Interface edits in a nanobody designed against 5-(carboxyamino)imidazole ribonucleotide synthase

The target was 5-(carboxyamino)imidazole ribonucleotide synthase from Lactobacillales.

Target sequence: MKSNSEKGIILPPATIGIIGGGQLGQMMALAAKAMGYKVGVLDPMRDCPTSQVCDFQIVAEYTDHHALMQMAEQSDVLTYEFENVDLASLKVAQELVTIPQGTNLLAITGDRIREKNFLSSHEIPVTSYQVVEKPTDLEMAIAKLGYPSILKTSEGGYDGHGQQDINSEADLLAGQRLVAQAPCILEQRQNFTKELSVMVTRSREGIIQCFPVVENEHQHHILHQSIVPARVSQNVQDNARKIARKIAQGLELRGVLGIEFLC

Starting nanobody, numbered sequentially along the chain: QVQLQESGGGLVQAGGSLRLSCAASGSSSRFNSTGWYRQAPGKQRELLASIFESGKTYYADSVKDRFTISRDNAKNTVYLQINSLKPEDTAVYYCNSFFLVEGGEFESYWGQGTQVTVSS

Computed backbone of the complex, before any changes:
Amino acid sequence: MKSNSEKGIILPPATIGIIGGGQLGQMMALAAKAMGYKVGVLDPMRDCPTSQVCDFQIVAEYTDHHALMQMAEQSDVLTYEFENVDLASLKVAQELVTIPQGTNLLAITGDRIREKNFLSSHEIPVTSYQVVEKPTDLEMAIAKLGYPSILKTSEGGYDGHGQQDINSEADLLAGQRLVAQAPCILEQRQNFTKELSVMVTRSREGIIQCFPVVENEHQHHILHQSIVPARVSQNVQDNARKIARKIAQGLELRGVLGIEFLC
Amino acid sequence: QVQLQESGGGLVQAGGSLRLSCAASGSSSRFNSTGWYRQAPGKQRELLASIFESGKTYYADSVKDRFTISRDNAKNTVYLQINSLKPEDTAVYYCNSFFLVEGGEFESYWGQGTQVTVSS
Repeated sequence: MKSNSEKGIILPPATIGIIGGGQLGQMMALAAKAMGYKVGVLDPMRDCPTSQVCDFQIVAEYTDHHALMQMAEQSDVLTYEFENVDLASLKVAQELVTIPQGTNLLAITGDRIREKNFLSSHEIPVTSYQVVEKPTDLEMAIAKLGYPSILKTSEGGYDGHGQQDINSEADLLAGQRLVAQAPCILEQRQNFTKELSVMVTRSREGIIQCFPVVENEHQHHILHQSIVPARVSQNVQDNARKIARKIAQGLELRGVLGIEFLC
Repeated sequence: QVQLQESGGGLVQAGGSLRLSCAASGSSSRFNSTGWYRQAPGKQRELLASIFESGKTYYADSVKDRFTISRDNAKNTVYLQINSLKPEDTAVYYCNSFFLVEGGEFESYWGQGTQVTVSS
């Protein structure tokens, strides 16, 4: 019983618990700290990047139900990185503590197929893709999308595990082996020059706010620095924020969400 | 250095009961929460029950009406009462407790486990 908010609004200096200490978690923590909240993070990596800006860390796996409930005990509200949190584990935590954004966000964003369906149904641009549920589906999917493309498992695989480049027919057998392990999605490979991020909030009353567009630079496959404002045109920044607002509305977001763009 | 020791396991007939204990020692840190888990041969370890600093509890659906978790802060011990035991409850039972450590981190520690065997 940690809510003292007016009509479900959680105000500073309340404690926000973040499940996930990766790039999105770090961005959420920075935004929350700037607004005067206390912040905790749960992540299996001791001294994860996000912990550098938090008041405490719980060192545990994202699927550790007890640890998630421990985080709930230390927090007035929980939020999560949609890429790193198991839905079943979060539902267990939800039995003991309020998660204002619920589990709908994770149910949609934790599966690449459901995510693509959500974005398409809200007329948000997505890369061309094909669902590949069986190894025998892959050839048809490749015929439709062409080369180059990338095959990803529908769940997980955000750090390069569970992915297979499809650059030619020579990659077919490797791709079929990946599909045999789990349902996949085949995406047309995109060329991009920058990665952008937008933090968006939506209040209980439906008020949506976007933070300045951030440019992320990586070195050696890890986030090196975040640049504010991003070094892109105002039109690109405005469009990124517009898309972020549409996503927040369509999700009926309550809380904070980080959205990444490739441009 | 925190150490956890489970006890109270053993052989029991189906329908019987046992009281498992998880005692913490080796540090002046108070525990913040304790979870009881079990692992049967060849299976994944599963969470059965948790108790938190606030006194709130959690129970897995599989044991909700048969198991009760409690604690005695004076003894720095957490208990799991396991009733109406069935052969499928046979497993090694473990406790895992979180403690606040220096530097503002919560870390968990595992006990060595106690065997529970339920005969038909």

All structures and outcomes described here were predicted by a model, and none was measured experimentally.

The first candidate carried F52K/E53G in CDR2 and showed a large loss of predicted affinity relative to the starting design. Binder F52 had rested against target H66, M69, Q70, E73 and L96, while binder E53 had no persistent contact. The variant could not be placed reliably on the target. Lysine may have suited this partly nonpolar patch poorly, and glycine may have loosened the loop, but the effects were not separated.

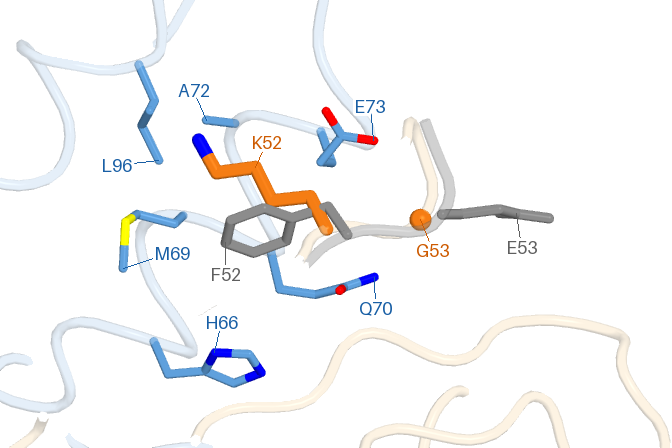
F52K/E53G laid onto the earlier pose, with old side chains in gray, new ones in orange and target H66, M69, Q70, A72, E73 and L96 in blue. Here and below, any dashes link polar atoms that lie close in one sampled model; some don't hold up in repeat predictions, and the text doesn't count them.

The N96T variant, edited in CDR3, was predicted to bind about as strongly as the starting design and was not retained. Asparagine and threonine, both small and polar, only grazed target H66. Elsewhere, binder Y37, K56 and E105 gained packing against target H66, L96 and V59, respectively, while binder F52 lost its packing against target H66.

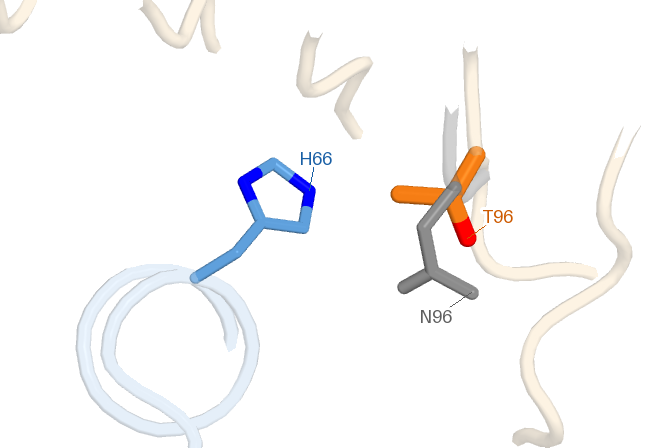
N96T beside target H66.

The binder was next modified through S54H in CDR2, and its computed affinity held about steady. Serine had hydrogen bonded to target E73, whereas histidine found no lasting partner, suggesting that this bond contributed little net stability. Serine was kept.

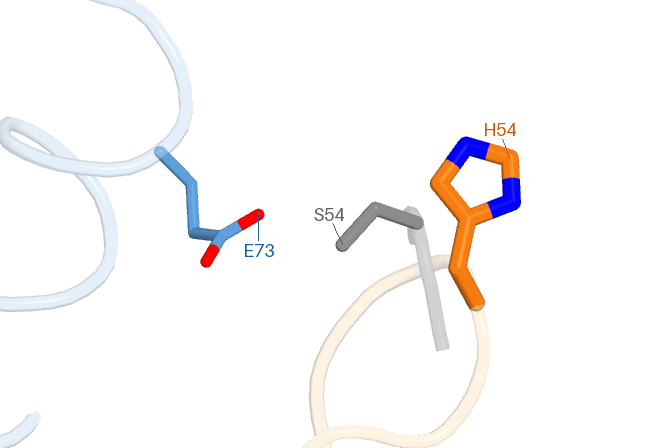
S54H beside target E73.

Compared with the starting design, the candidate carrying F52M showed essentially no change in predicted affinity and was set aside. Methionine preserved the packing against target M69 and E73, but not against H66, Q70 or L96. Binder S33 gained a backbone hydrogen bond to target Q70, and binder L47 lost its packing with target H65 and H66. A flexible nonpolar side chain could apparently stand in for the ring.

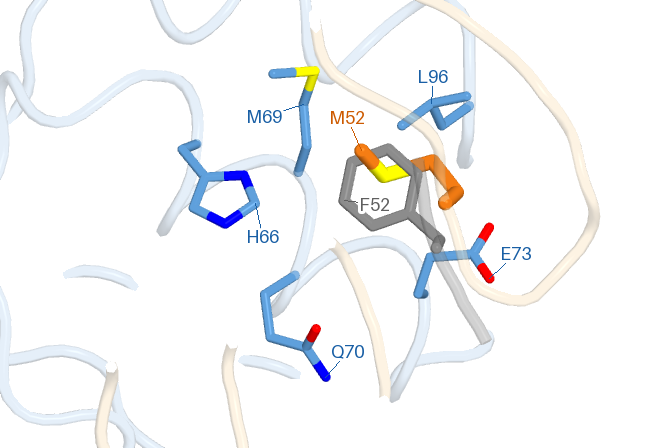
F52M with target H66, M69, Q70, E73 and L96.

The Y58M variant, also in CDR2, was expected to bind less strongly than the starting design and was dropped. Both side chains lay against target M69. Binder S50 and F52 lost their hydrogen bond and packing, respectively, with target H66, although the backbone of binder G35 gained a bond to that histidine and binder S33 packed against target Q70. The rigid ring may have helped to seat CDR2.

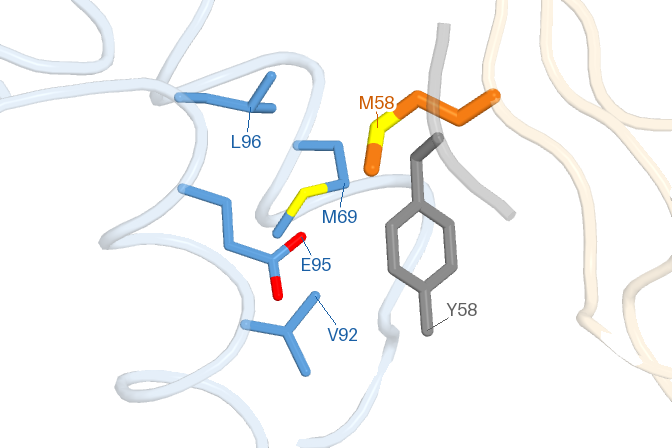
Y58M with target M69, V92, E95 and L96.

With T34I/F52W, spanning CDR1 and CDR2, modelled affinity fell below that of the starting design, which remained in place. Binder position 34 only brushed target H66 before and after. Tryptophan met target M69, Q70 and E73 but gave up phenylalanine's contacts with H66 and L96, and binder S50 lost its hydrogen bond to target H66. The larger ring may have fitted poorly, though T34I could also have contributed.

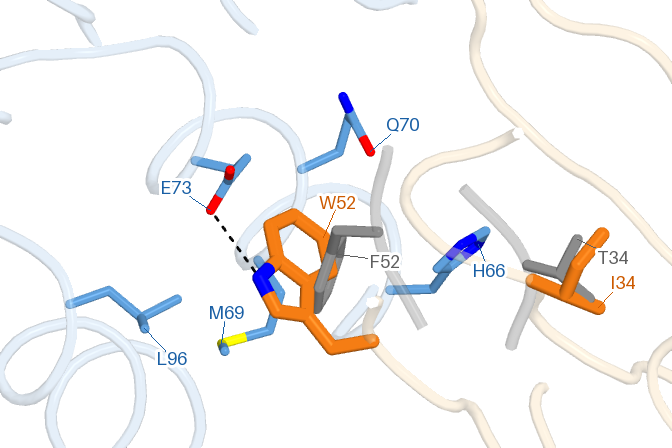
T34I/F52W with target H66, M69, Q70, E73 and L96.

Relative to the starting design, the candidate carrying N32G/G104S, in CDR1 and CDR3, showed a gain in predicted affinity and became the best design so far. Binder S104 kept glycine's backbone-to-backbone hydrogen bond with target Q57 and added packing against target F56. Binder position 32 remained peripheral, but neighboring S33 exchanged its hydrogen bond to target H66 for packing and gained backbone-mediated bonds with target Q70. Binder F52 and Y58 lost packing with target H66 and M69, respectively. Either a more adaptable CDR1 or the added CDR3 contact could have helped, and both edits were carried forward.

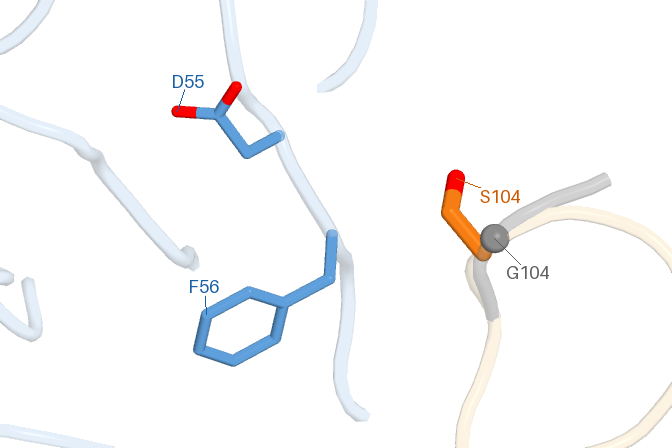
G104S with target D55 and F56.

The Y58F variant was predicted to bind about as strongly as the best design so far. In that design, binder Y58 lay against target V92 and hydrogen bonded to target E95. Phenylalanine, lacking the hydroxyl, held no stable contact, so those interactions appeared dispensable. Together with Y58M, this suggested that the ring mattered more than its hydroxyl, perhaps by supporting the binder's own structure. Tyrosine was kept.

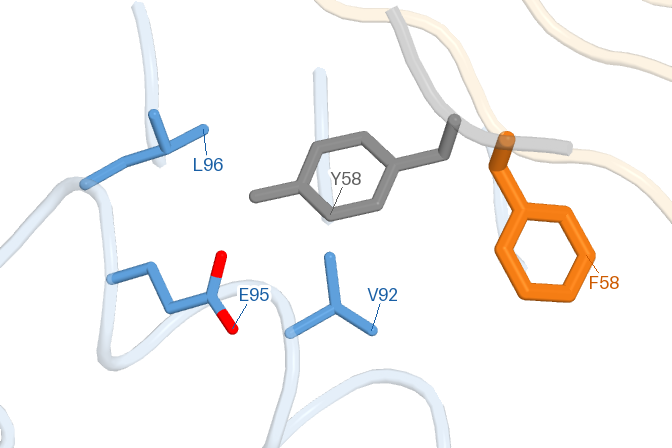
Y58F with target V92, E95 and L96.

CDR3 was then modified through F98I/F106V, and computed affinity fell sharply from the best design so far. Binder F98 had contacted target I58, A60, H66, A67 and Q70. Binder F106 had covered target F56, I58, Q70 and Q74 while its backbone paired with the target strand at Q57 and V59. No dependable pose emerged, and the candidate was discarded. Removing both rings plausibly left too little nonpolar surface against this region, although this candidate alone could not apportion the loss.

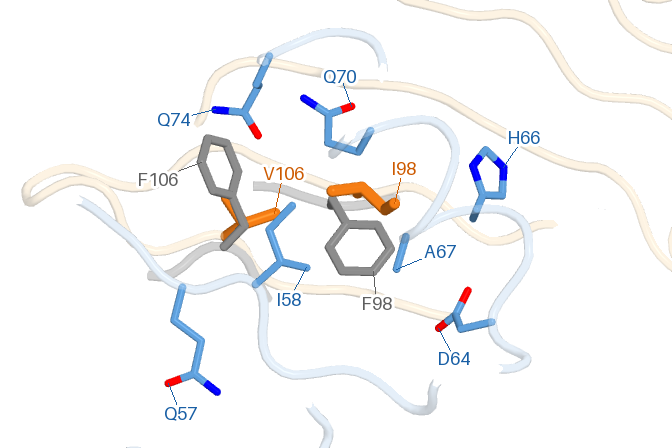
F98I/F106V with target Q57, I58, D64, H66, A67, Q70 and Q74.

Against the best design so far, the candidate carrying F98I alone showed a gain in predicted affinity, and the edit was carried forward. Isoleucine retained packing with target H66, A67 and Q70 while giving up I58 and A60. Binder N96 and S108 gained hydrogen bonds to target H66 and D64, respectively, although binder L47 and E53 lost some packing. The smaller side chain may have let CDR3 settle more closely against the helix. The preceding loss therefore pointed to F106V, alone or in combination with F98I.

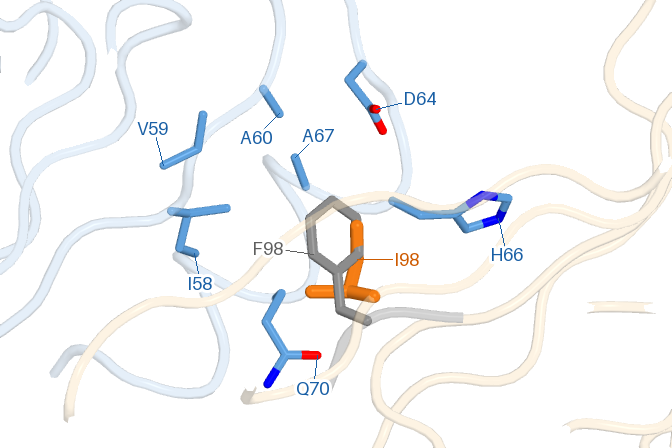
F98I with target I58, V59, A60, D64, H66, A67 and Q70.

The I98Q variant was expected to bind far less strongly than the best design so far, so isoleucine stayed. Glutamine packed against target Q70 and hydrogen bonded to it, but abandoned target H66 and A67. Binder E53 lost its bonds to target Q70 and E73, while binder S33 traded packing for hydrogen bonds. The site appeared to favor a nonpolar side chain, perhaps because the new bonds could not repay the cost of removing an amide from water.

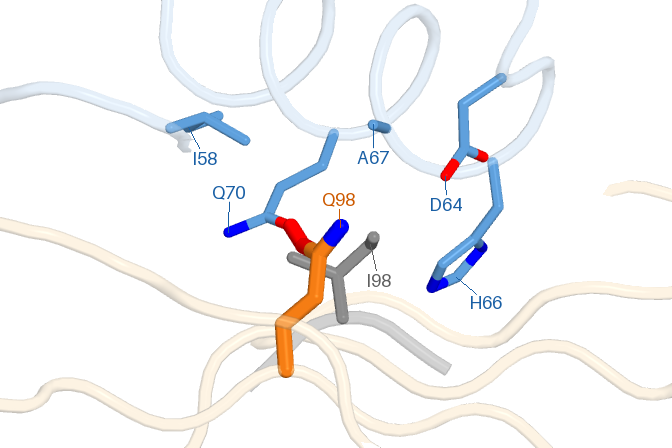
I98Q with target I58, D64, H66, A67 and Q70.

When G35D/K56A was introduced into CDR1 and CDR2, modelled affinity fell far below that of the best design so far, and neither edit was kept. Binder G35 had lightly touched target H66, and binder K56 had leaned on target L96. The variant's position on the target was uncertain. Aspartate may have forced bulk and charge into a tight space, but a cost from shortening the lysine could not be excluded.

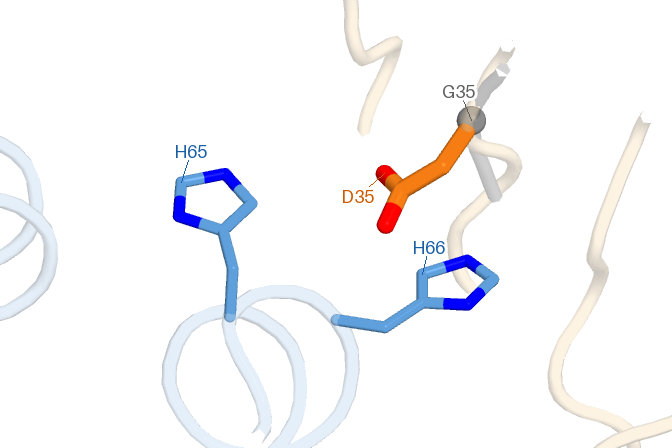
G35D with target H65 and H66.

In comparison with the best design so far, the candidate carrying E105D in CDR3 showed little change in predicted affinity and was not adopted. Glutamate had packed against target R46 and V59 and formed a salt bridge with the arginine. The shorter aspartate kept that bridge, packed against target Q57 and bonded to its backbone. Binder S104 meanwhile lost its packing with target F56 and its backbone bond to target Q57, so gains and losses may have cancelled.

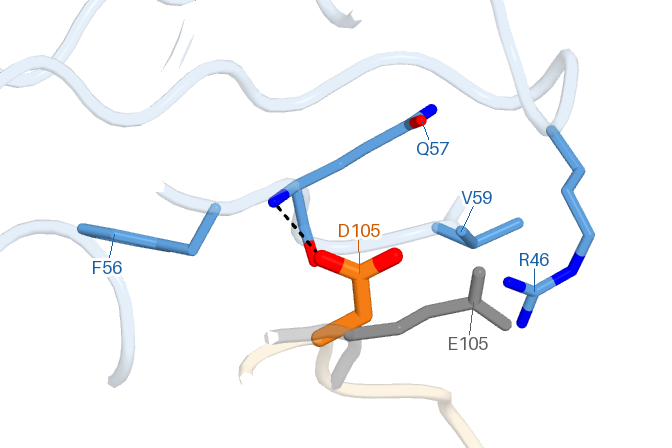
E105D with target R46, F56, Q57 and V59.

The E105I variant was predicted to bind more strongly than the best design so far and was retained. Isoleucine gave up the salt bridge and only skimmed target R46, Q57 and V59, while binder F106 lost its packing with target Q70. These contacts did not explain the gain. However, binder E102 formed a new salt bridge with target R46, which may have compensated, and the beta-branched isoleucine may have favored an extended backbone alongside the target strand.

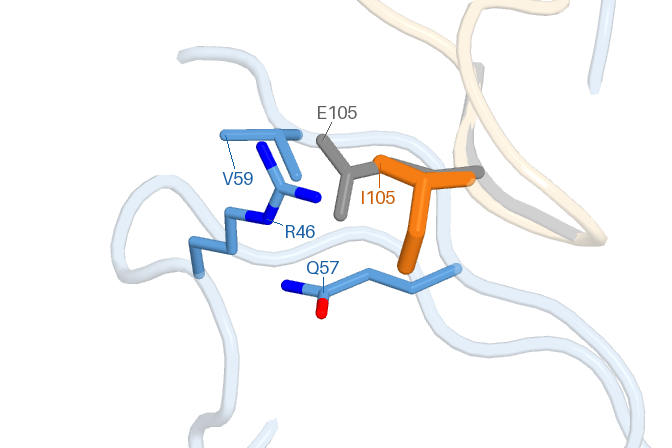
E105I with target R46, Q57 and V59.

The best design overall carried N32G/F98I/G104S/E105I. Its predicted binding was far better than that of the starting design, and its interface was modelled with confidence.

Final sequence: QVQLQESGGGLVQAGGSLRLSCAASGSSSRFGSTGWYRQAPGKQRELLASIFESGKTYYADSVKDRFTISRDNAKNTVYLQINSLKPEDTAVYYCNSIFLVEGSIFESYWGQGTQVTVSS

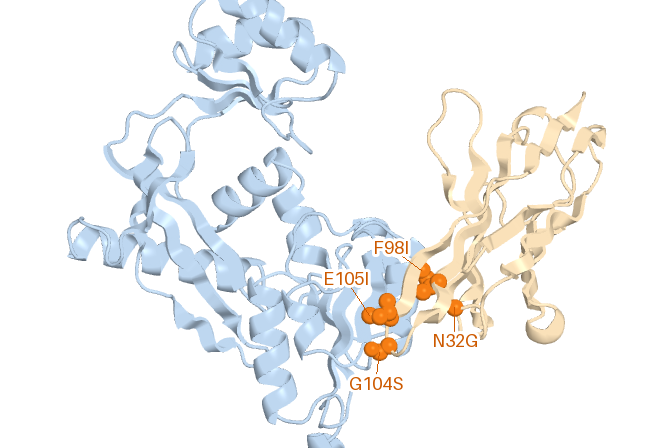
The whole final complex, with the target in pale blue, the binder in pale orange and side chains that differ from the start as orange spheres.

Taken together, the predictions favored a binder that covered the target helix from H65 to Q74 and paired with the adjoining strand. On the helix, they favored nonpolar side chains: isoleucine over phenylalanine at binder position 98, against target H66, A67 and Q70, and phenylalanine or methionine at binder position 52, against target M69 and E73. Binder S33, S50, E53 and N96 supplied surrounding hydrogen bonds. Along the strand, the favored arrangement placed the ring of binder F106 against target F56 and I58, with backbone pairing from binder positions 104 and 106. Serine at 104 was favored jointly with glycine at 32. Isoleucine was preferred at 105, leaving binder E102 and E107 to meet target R46, and an aromatic ring appeared preferable at binder position 58. The predictions argued against I98Q and Y58M, and against the pairs F52K/E53G, T34I/F52W, F98I/F106V and G35D/K56A.